# Editing a nanobody against a Corynebacterium DUF1902 protein

A leucine sits at the end of a helix, flanked by an arginine and a phenylalanine, in the DUF1902 domain-containing protein from Corynebacterium. This protein is the target, and the binder is a nanobody.

Target sequence: MNRFTATVEYSSGWWVGQLEEDAGVIVQARSVEQLRNEFREALRLFPELTAHPATAHIEITVVGEAGGAGSTS

Starting nanobody sequence: EVQLVESGGGLVQPGGSLTLSCAASGFTFSDFVMAWYRQAPGKKRELVAGILIKGDPLYMDSVKGRFTISRDNAKNSVYLQMNSLRAEDTAVYYCAARNRAESGKLYWGQGTLVTVSS

Predicted structure:
């Protein structure tokens, strides 16, 4: 397996992302392109997730800042 | 019981240096990948640097060339030398450990605060 899904958001001048496959993989960068590179570097710490971290496919899902908080059903 | 205790945090001016230390106990230290994470106010915790079991370091791009991670297996300790500090390096820094042998969870220290202020 060499495909991962990251949930990312923009906050205070930084893109911050976390892998869905392992919540301990959290990185930040100034651009989404750099964020993918940061994820690939972080995956070197998790050999059980991939044997080929440098070529990992990182699918990006951008989420917005919190909005509609406090809405009731 | 796994325990990780960070130290060395403090207030420093931009361009300054600090050395963080993490003392580990309760596990066979040489079987774990060690890492430093940080969490700035209002942000998610992020990886900064890691050191593999054989001692190979790795760094996130934001800290390459400024930070150096090392481990001393005889002392069950991992260190982070931080140079050329910037305001964006301000965060609580956490030591983390992960077992190489199985799908383990990360074990976390309590954190040490680093403030870089001009």
């Amino acid at each position: 397996m060499n495909r991962f899904t990251a949930t990312v958001e923009y906050s205070s001048g930084w893109w911050v992302g976390q892998l869905e496959e392992d919540a301990g993989v959290i990185v930040q960068a100034r651009s989404v392109e750099q964020l993918r590179n940061e994820f690939r570097e972080a995956l070197r710490l998790f050999p059980e997730l991939t044997a080929h971290p440098a070529t990992a496919h990182i699918e990006i899902t951008v989420v917005g800042e919190a909005g509609g908080a406090g809405s009731t059903s | 019981e796994v325990q990780l205790v960070e130290s060395g945090g403090g207030l420093v001016q931009p361009g300054g240096s600090l050395t963080l230390s993490c003392a580990a106990s309760g596990f066979t230290f040489s079987d774990f990948v060690m890492a430093w994470y940080r969490q700035a106010p209002g942000k998610k915790r992020e990886l900064v640097a890691g050191i593999l079991i054989k001692g190979d370091p790795l760094y996130m791009d934001s800290v390459k060339g400024r930070f150096t991670i090392s481990r001393d297996n005889a002392k069950n300790s991992v260190y982070l030398q931080m140079n050329s500090l910037r305001a964006e390096d301000t965060a609580v820094y956490y030591c983390a450990a992960r077992n190489r042998a199985e799908s383990g969870k990360l074990y976390w220290g309590q954190g040490t605060l680093v403030t870089v202020s001009s």

Every structure and outcome here is computed by a model, and none is measured. Each candidate is made from the template, the best design so far, and compared with it. All edits are to the nanobody, whose binding loops are CDR1, CDR2 and CDR3. Numbering runs sequentially along each chain and follows no antibody scheme.

## Y to F at position 59

Q: Does removing a hydroxyl from this CDR2 ring matter?

A: Predicted binding is about the same, so the template stays. Neither version is placed reliably on the target, leaving no contacts to compare.

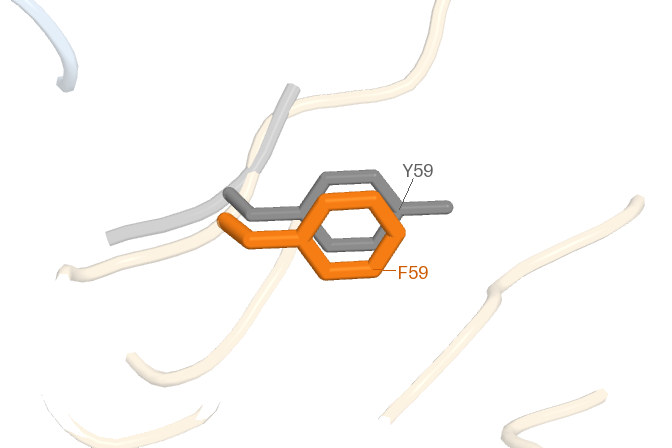
Y to F at position 59, old side chain gray and new orange, with no target residue (otherwise blue) near enough to draw. Dashes in these pictures mark polar contacts in a single prediction; the text goes by what most predictions agree on, which may be fewer bonds.

## R to P at position 100

Q: What happens when proline replaces a flexible, charged residue in CDR3?

A: The candidate is predicted to bind better and becomes the template. The previously uncertain complex now has a defined arrangement, with P100 resting against the target's P47. Proline may help by stiffening the loop and offering a nonpolar surface.

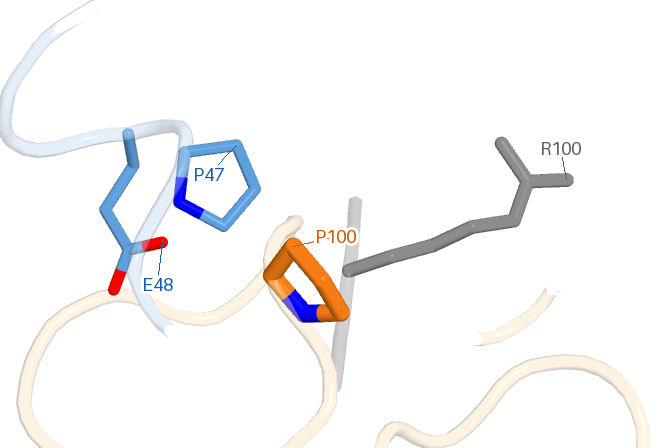
R to P at position 100, with target residues P47 and E48.

## L to V at position 58

Q: How does a shorter hydrophobic side chain fare in CDR2?

A: It is predicted to bind far better, and V58 is carried forward. Leucine touches E41, R44 and L45 on the target helix, while valine keeps only R44 and L45. Its compact shape probably lets the loop sit more comfortably against the helix.

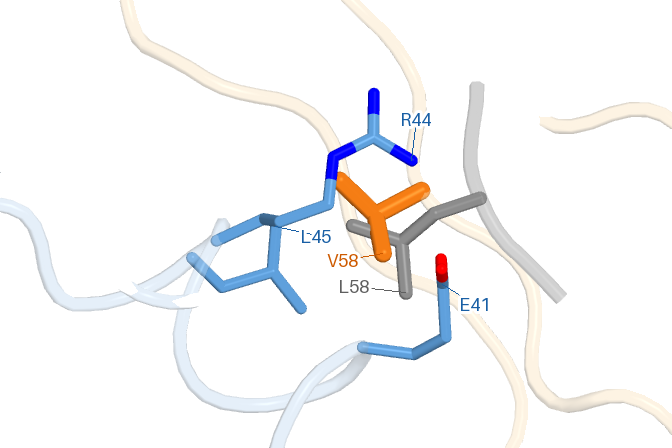
L to V at position 58, beside the target's E41, R44 and L45.

## L to H at position 52 and V to F at position 58

Q: What do two aromatic rings do in CDR2?

A: This pair is predicted to bind far worse and is dropped. In the template, both positions meet the target's L45, and V58 also meets its R44. The candidate has no dependable placement. Crowding is plausible, but the two effects cannot be separated.

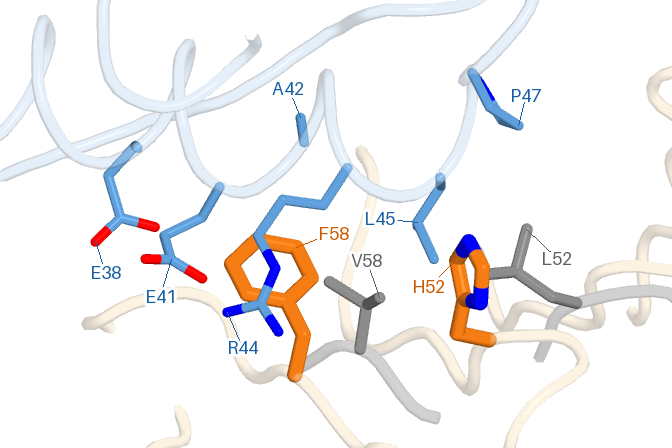
L to H at position 52 and V to F at position 58, with target residues including R44 and L45.

## R to L at position 98

Q: What follows when this CDR3 arginine becomes a hydrophobic residue?

A: Predicted binding is far worse, so R98 stays. Arginine hydrogen-bonds to the backbone of the target's L45, lies against its F46 and forms a salt bridge with its E48. Leucine retains only the F46 contact, suggesting that the polar interactions matter.

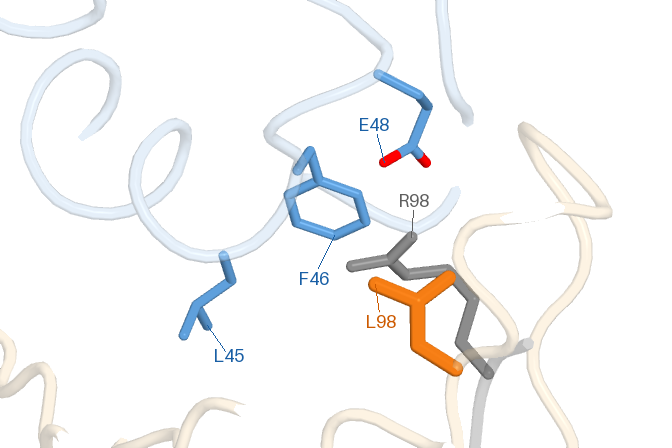
R to L at position 98, with target residues L45, F46 and E48.

## G to F at position 50

Q: What is the effect of a large side chain where CDR2 has none?

A: The candidate is expected to bind far worse and is set aside. G50 just grazes the target's L45, and with phenylalanine no reliable complex emerges. Glycine probably leaves room that the target helix needs.

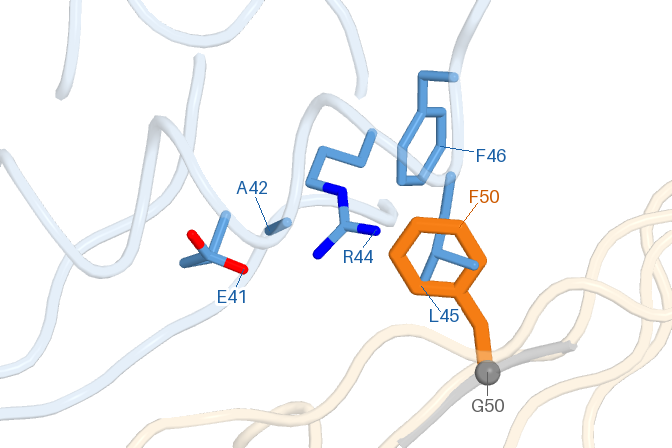
G to F at position 50, overlaid on the template's pose near the target's E41, A42, R44, L45 and F46.

## R to I at position 98

Q: How does isoleucine, branched near the backbone, compare with arginine?

A: It is predicted to bind worse, and the template stands. I98 touches the target's F46 but loses the hydrogen bond and salt bridge. Elsewhere, the nanobody's G104 backbone gains a hydrogen bond to target D22, and its L106 settles against target G24, apparently without making up the loss.

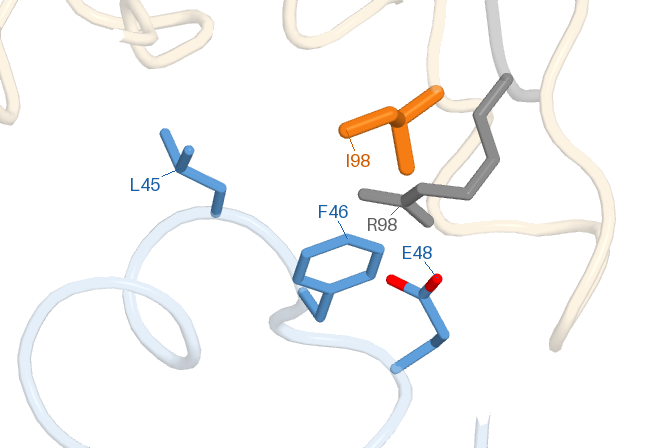
R to I at position 98, beside the target's L45, F46 and E48.

## K to D at position 54 and L to Q at position 106

Q: What comes of reversing a CDR2 charge while making CDR3 more polar?

A: The pair is predicted to bind better, and both edits join the template. Position 54 has no lasting target contact in either form, and position 106 still only brushes the target's G24. However, the nanobody's D56 gains a salt bridge with target R44. A more negative CDR2 may favor that pairing, though neither edit can be credited alone.

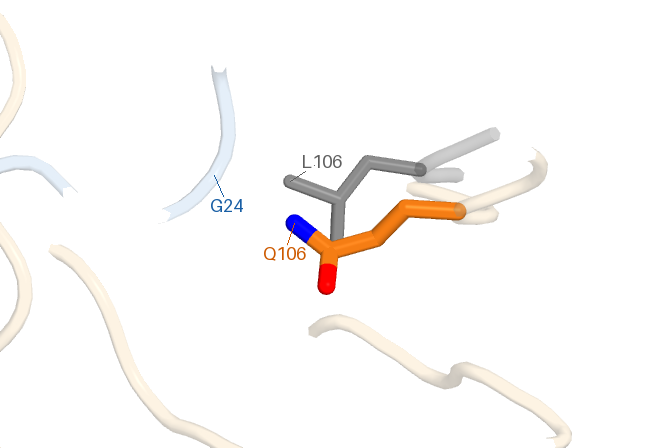
L to Q at position 106, with target residue G24.

## V to L at position 58 and A to R at position 101

Q: How does leucine do in CDR2 alongside an extra CDR3 arginine?

A: Far worse binding is predicted, and neither edit is kept. L58 meets the target's R44 and L45, as valine does, and position 101 makes no stable contact either way. The contacts do not explain the drop, although it agrees with the earlier preference for valine.

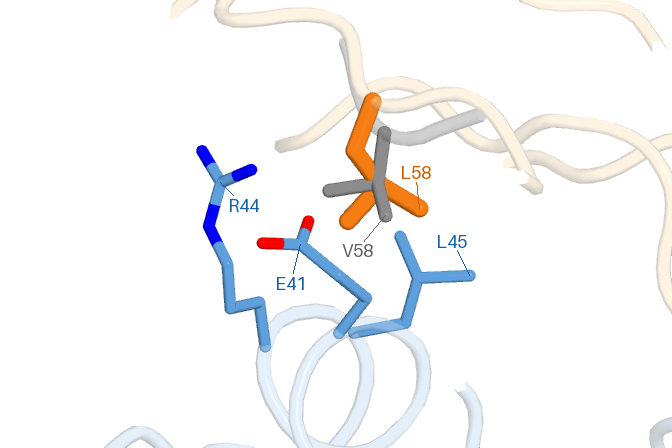
V to L at position 58, near the target's E41, R44 and L45.

## F to Y at position 32

Q: Does adding a hydroxyl in CDR1 make a difference?

A: Modelled binding is essentially unchanged, and the template keeps F32. Neither ring engages the target consistently, which may be why the hydroxyl is tolerated.

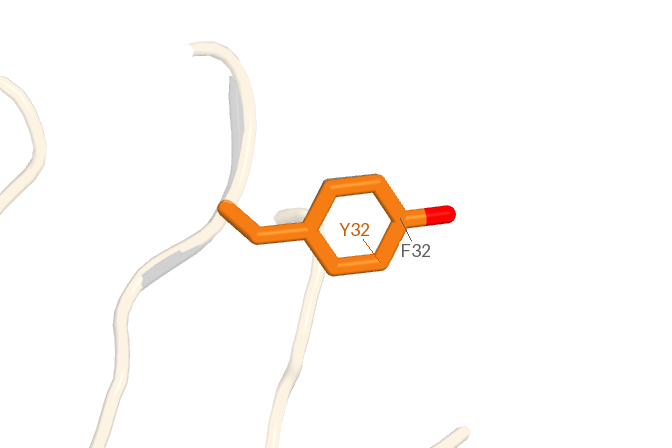
F to Y at position 32, with no target residue close enough to show.

## R to S at position 98

Q: What does a small polar residue do in arginine's place?

A: Serine is predicted to bind worse and is not adopted. It holds none of arginine's contacts with the target's L45, F46 and E48, and the nanobody's P100 also loses touch with E48. Polarity without reach or charge seems insufficient.

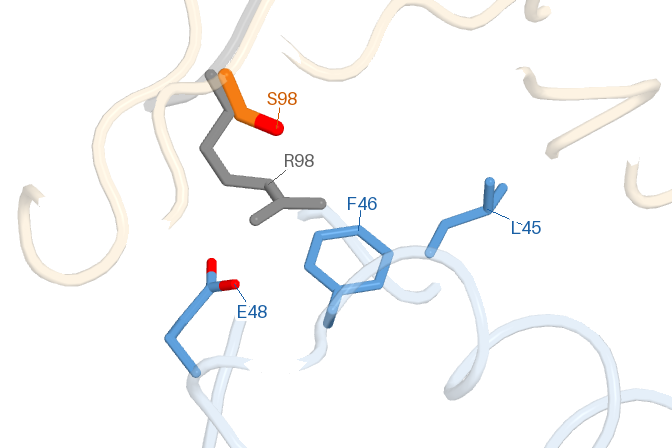
R to S at position 98, with target residues L45, F46 and E48.

## V to F at position 33

Q: What happens when this hydrophobic CDR1 residue grows?

A: The nanobody is predicted to bind far worse, so V33 remains. Valine lies against the target's L45. Phenylalanine meets the target's P47 instead, while the nanobody's P100 loses its own contact there. The ring appears to displace a useful neighbor.

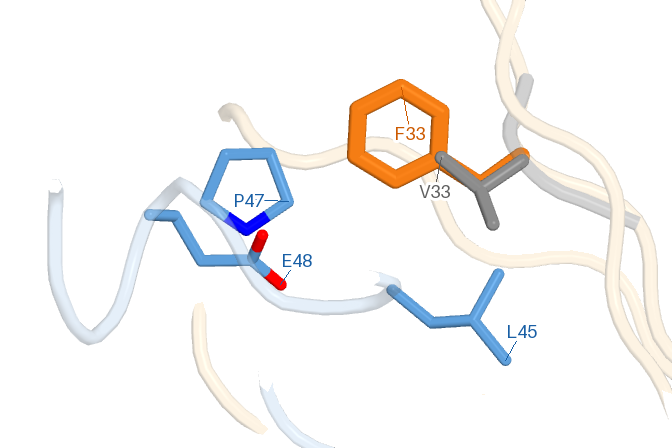
V to F at position 33, beside the target's L45, P47 and E48.

## L to D at position 52

Q: How does an acidic residue compare with leucine in CDR2?

A: The two are predicted to bind about equally, and the template is unchanged. L52 rests on the target's L45, which aspartate only skims. The nanobody's D56 loses its salt bridge to target R44, while its M60 gains contact with target E38. These shifts may offset one another.

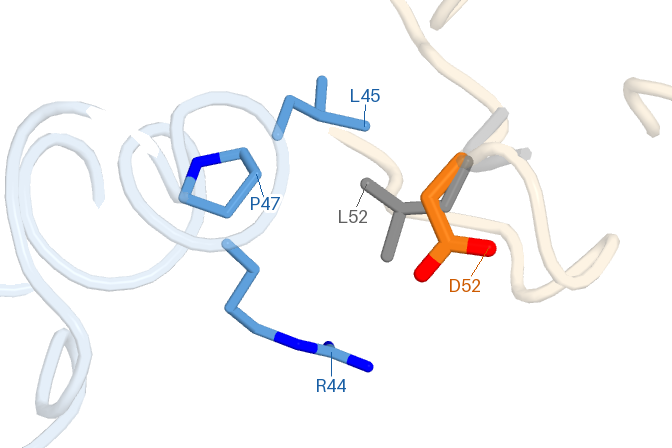
L to D at position 52, with target residues R44, L45 and P47.

## R to F at position 98

Q: How does an aromatic ring fare next to the target's F46?

A: It is predicted to bind far worse and is discarded. F98 touches F46 but cannot reproduce arginine's hydrogen bond or salt bridge. The nanobody's P100 also comes away from target P47 and E48, suggesting that the ring disturbs CDR3.

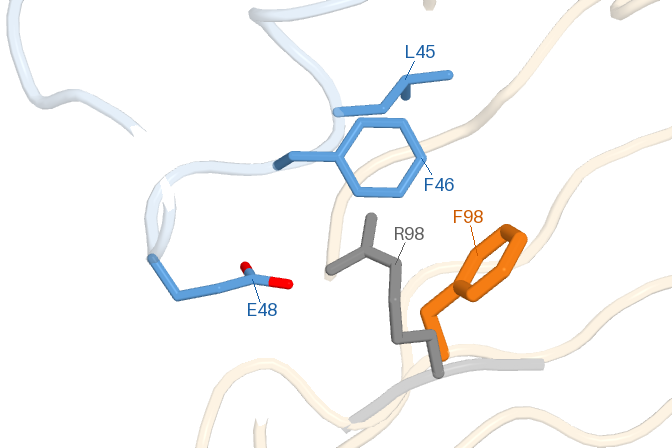
R to F at position 98, near the target's L45, F46 and E48.

## R to F at position 98 and Q to F at position 106

Q: What if that ring comes with a second one in CDR3?

A: Predicted binding is again far worse than the template's, which stays in place. F98 contacts the target's L45 and F46. F106 lies against its D22, G24 and F46, where glutamine only grazes G24. The added packing apparently cannot replace arginine's polar bonds, and the nanobody's P100 loses target E48 too.

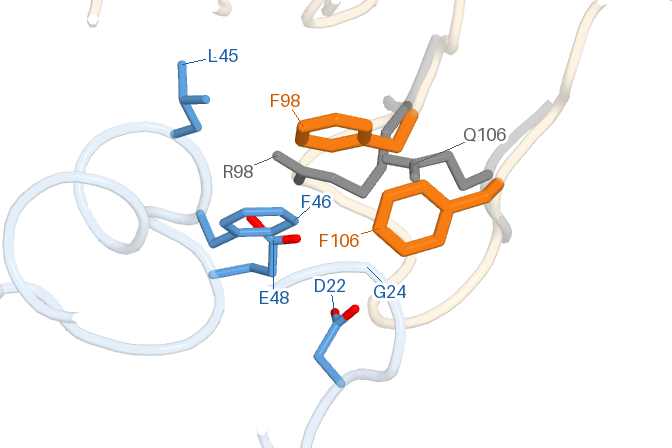
R to F at position 98 and Q to F at position 106, with target residues D22, G24, L45, F46 and E48.

## V to Y at position 58 and K to R at position 105

Q: What results from a CDR2 tyrosine plus a conservative CDR3 swap?

A: This candidate is expected to bind far worse and goes no further. Position 105 has no persistent contact before or after. Where valine meets the target's R44 and L45, tyrosine hydrogen-bonds to its E38 and touches its E41, A42 and L45.

The nanobody's P57 backbone gains a hydrogen bond to target R44, and its M60 reaches target Q28. Meanwhile, its framework residues E46 and L47 lose their hold on target Q28 and A42, respectively. Tyrosine's bulk may shift the interface, though it is not tested alone.

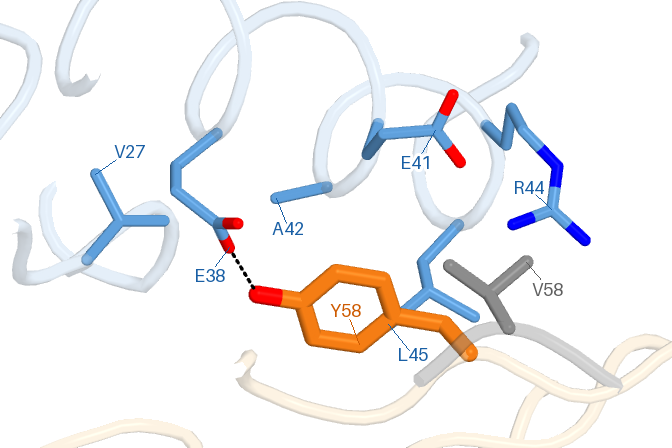
V to Y at position 58, with target residues including E38, E41, A42 and L45.

## D to T at position 56 and P to A at position 57

Q: What follows when CDR2 trades a charge and a proline for small neutral residues?

A: Predicted binding hardly moves, and the template is retained. The salt bridge to the target's R44 gives way to a glancing contact, and A57 loses proline's faint touch on the same residue. The bridge therefore looks dispensable.

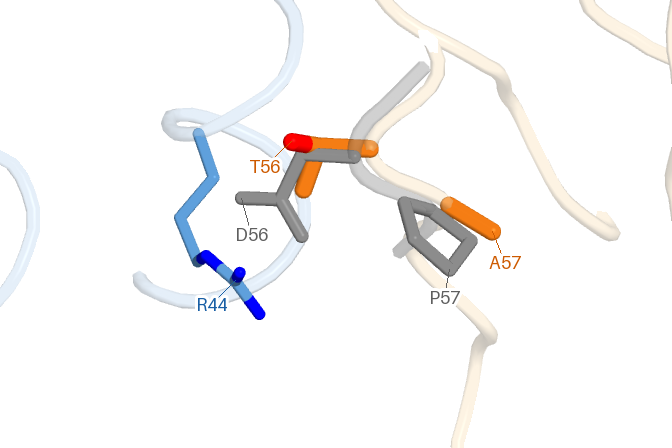
D to T at position 56 and P to A at position 57, beside the target's R44.

## V to Q at position 58

Q: How does a longer, polar side chain do against the helix?

A: Glutamine is predicted to bind far worse, so valine stays. Both touch the target's R44 and L45, so the contacts alone give no explanation. Extra length, or the cost of burying an amide, may be responsible.

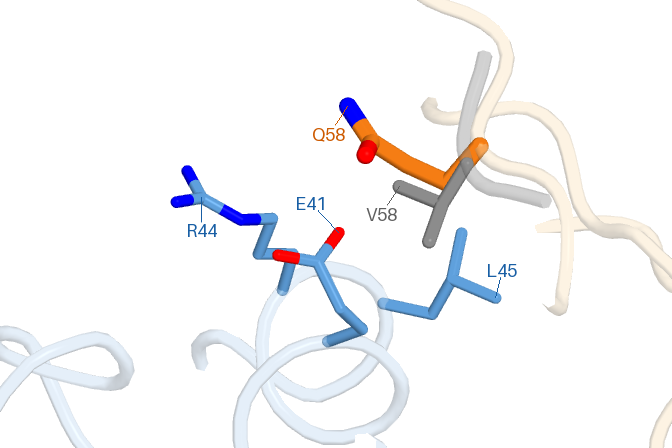
V to Q at position 58, with target residues E41, R44 and L45.

## What this target wants from a binder

The best design combines R to P at position 100, L to V at position 58, K to D at position 54 and L to Q at position 106. It is predicted to bind far better than the start, with a confidently modelled interface.

Final nanobody sequence: EVQLVESGGGLVQPGGSLTLSCAASGFTFSDFVMAWYRQAPGKKRELVAGILIDGDPVYMDSVKGRFTISRDNAKNSVYLQMNSLRAEDTAVYYCAARNPAESGKQYWGQGTLVTVSS

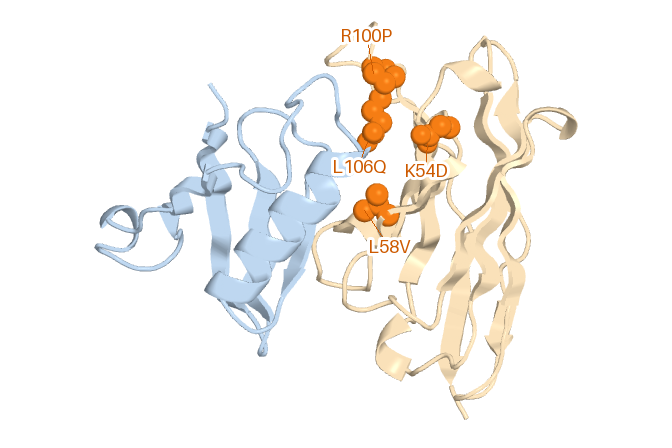
The final complex, target pale blue and nanobody pale orange, with side chains that differ from the start as orange spheres.

The predictions favor a snug hydrophobic surround for the target's L45, formed by the nanobody's V33, L47, L52 and V58. The framework extends the interface: Y37 hydrogen-bonds to the backbone of target G24, L47 pairs backbones with target I26, and K43 and E46 hydrogen-bond to target Q28. The nanobody's M60 covers target V27, E41 and A42. No candidate tests these framework positions.

Among the edited positions, the predictions favor compact, nonpolar valine at 58, proline at 100 against the target's P47 and E48, and arginine at 98, which combines packing, a hydrogen bond and a salt bridge. Positions 32, 52, 56 and 57 tolerate some change. The predictions disfavor bulky rings at 33 and 50, longer side chains at 58, and every tested replacement of R98, even when new contacts appear elsewhere.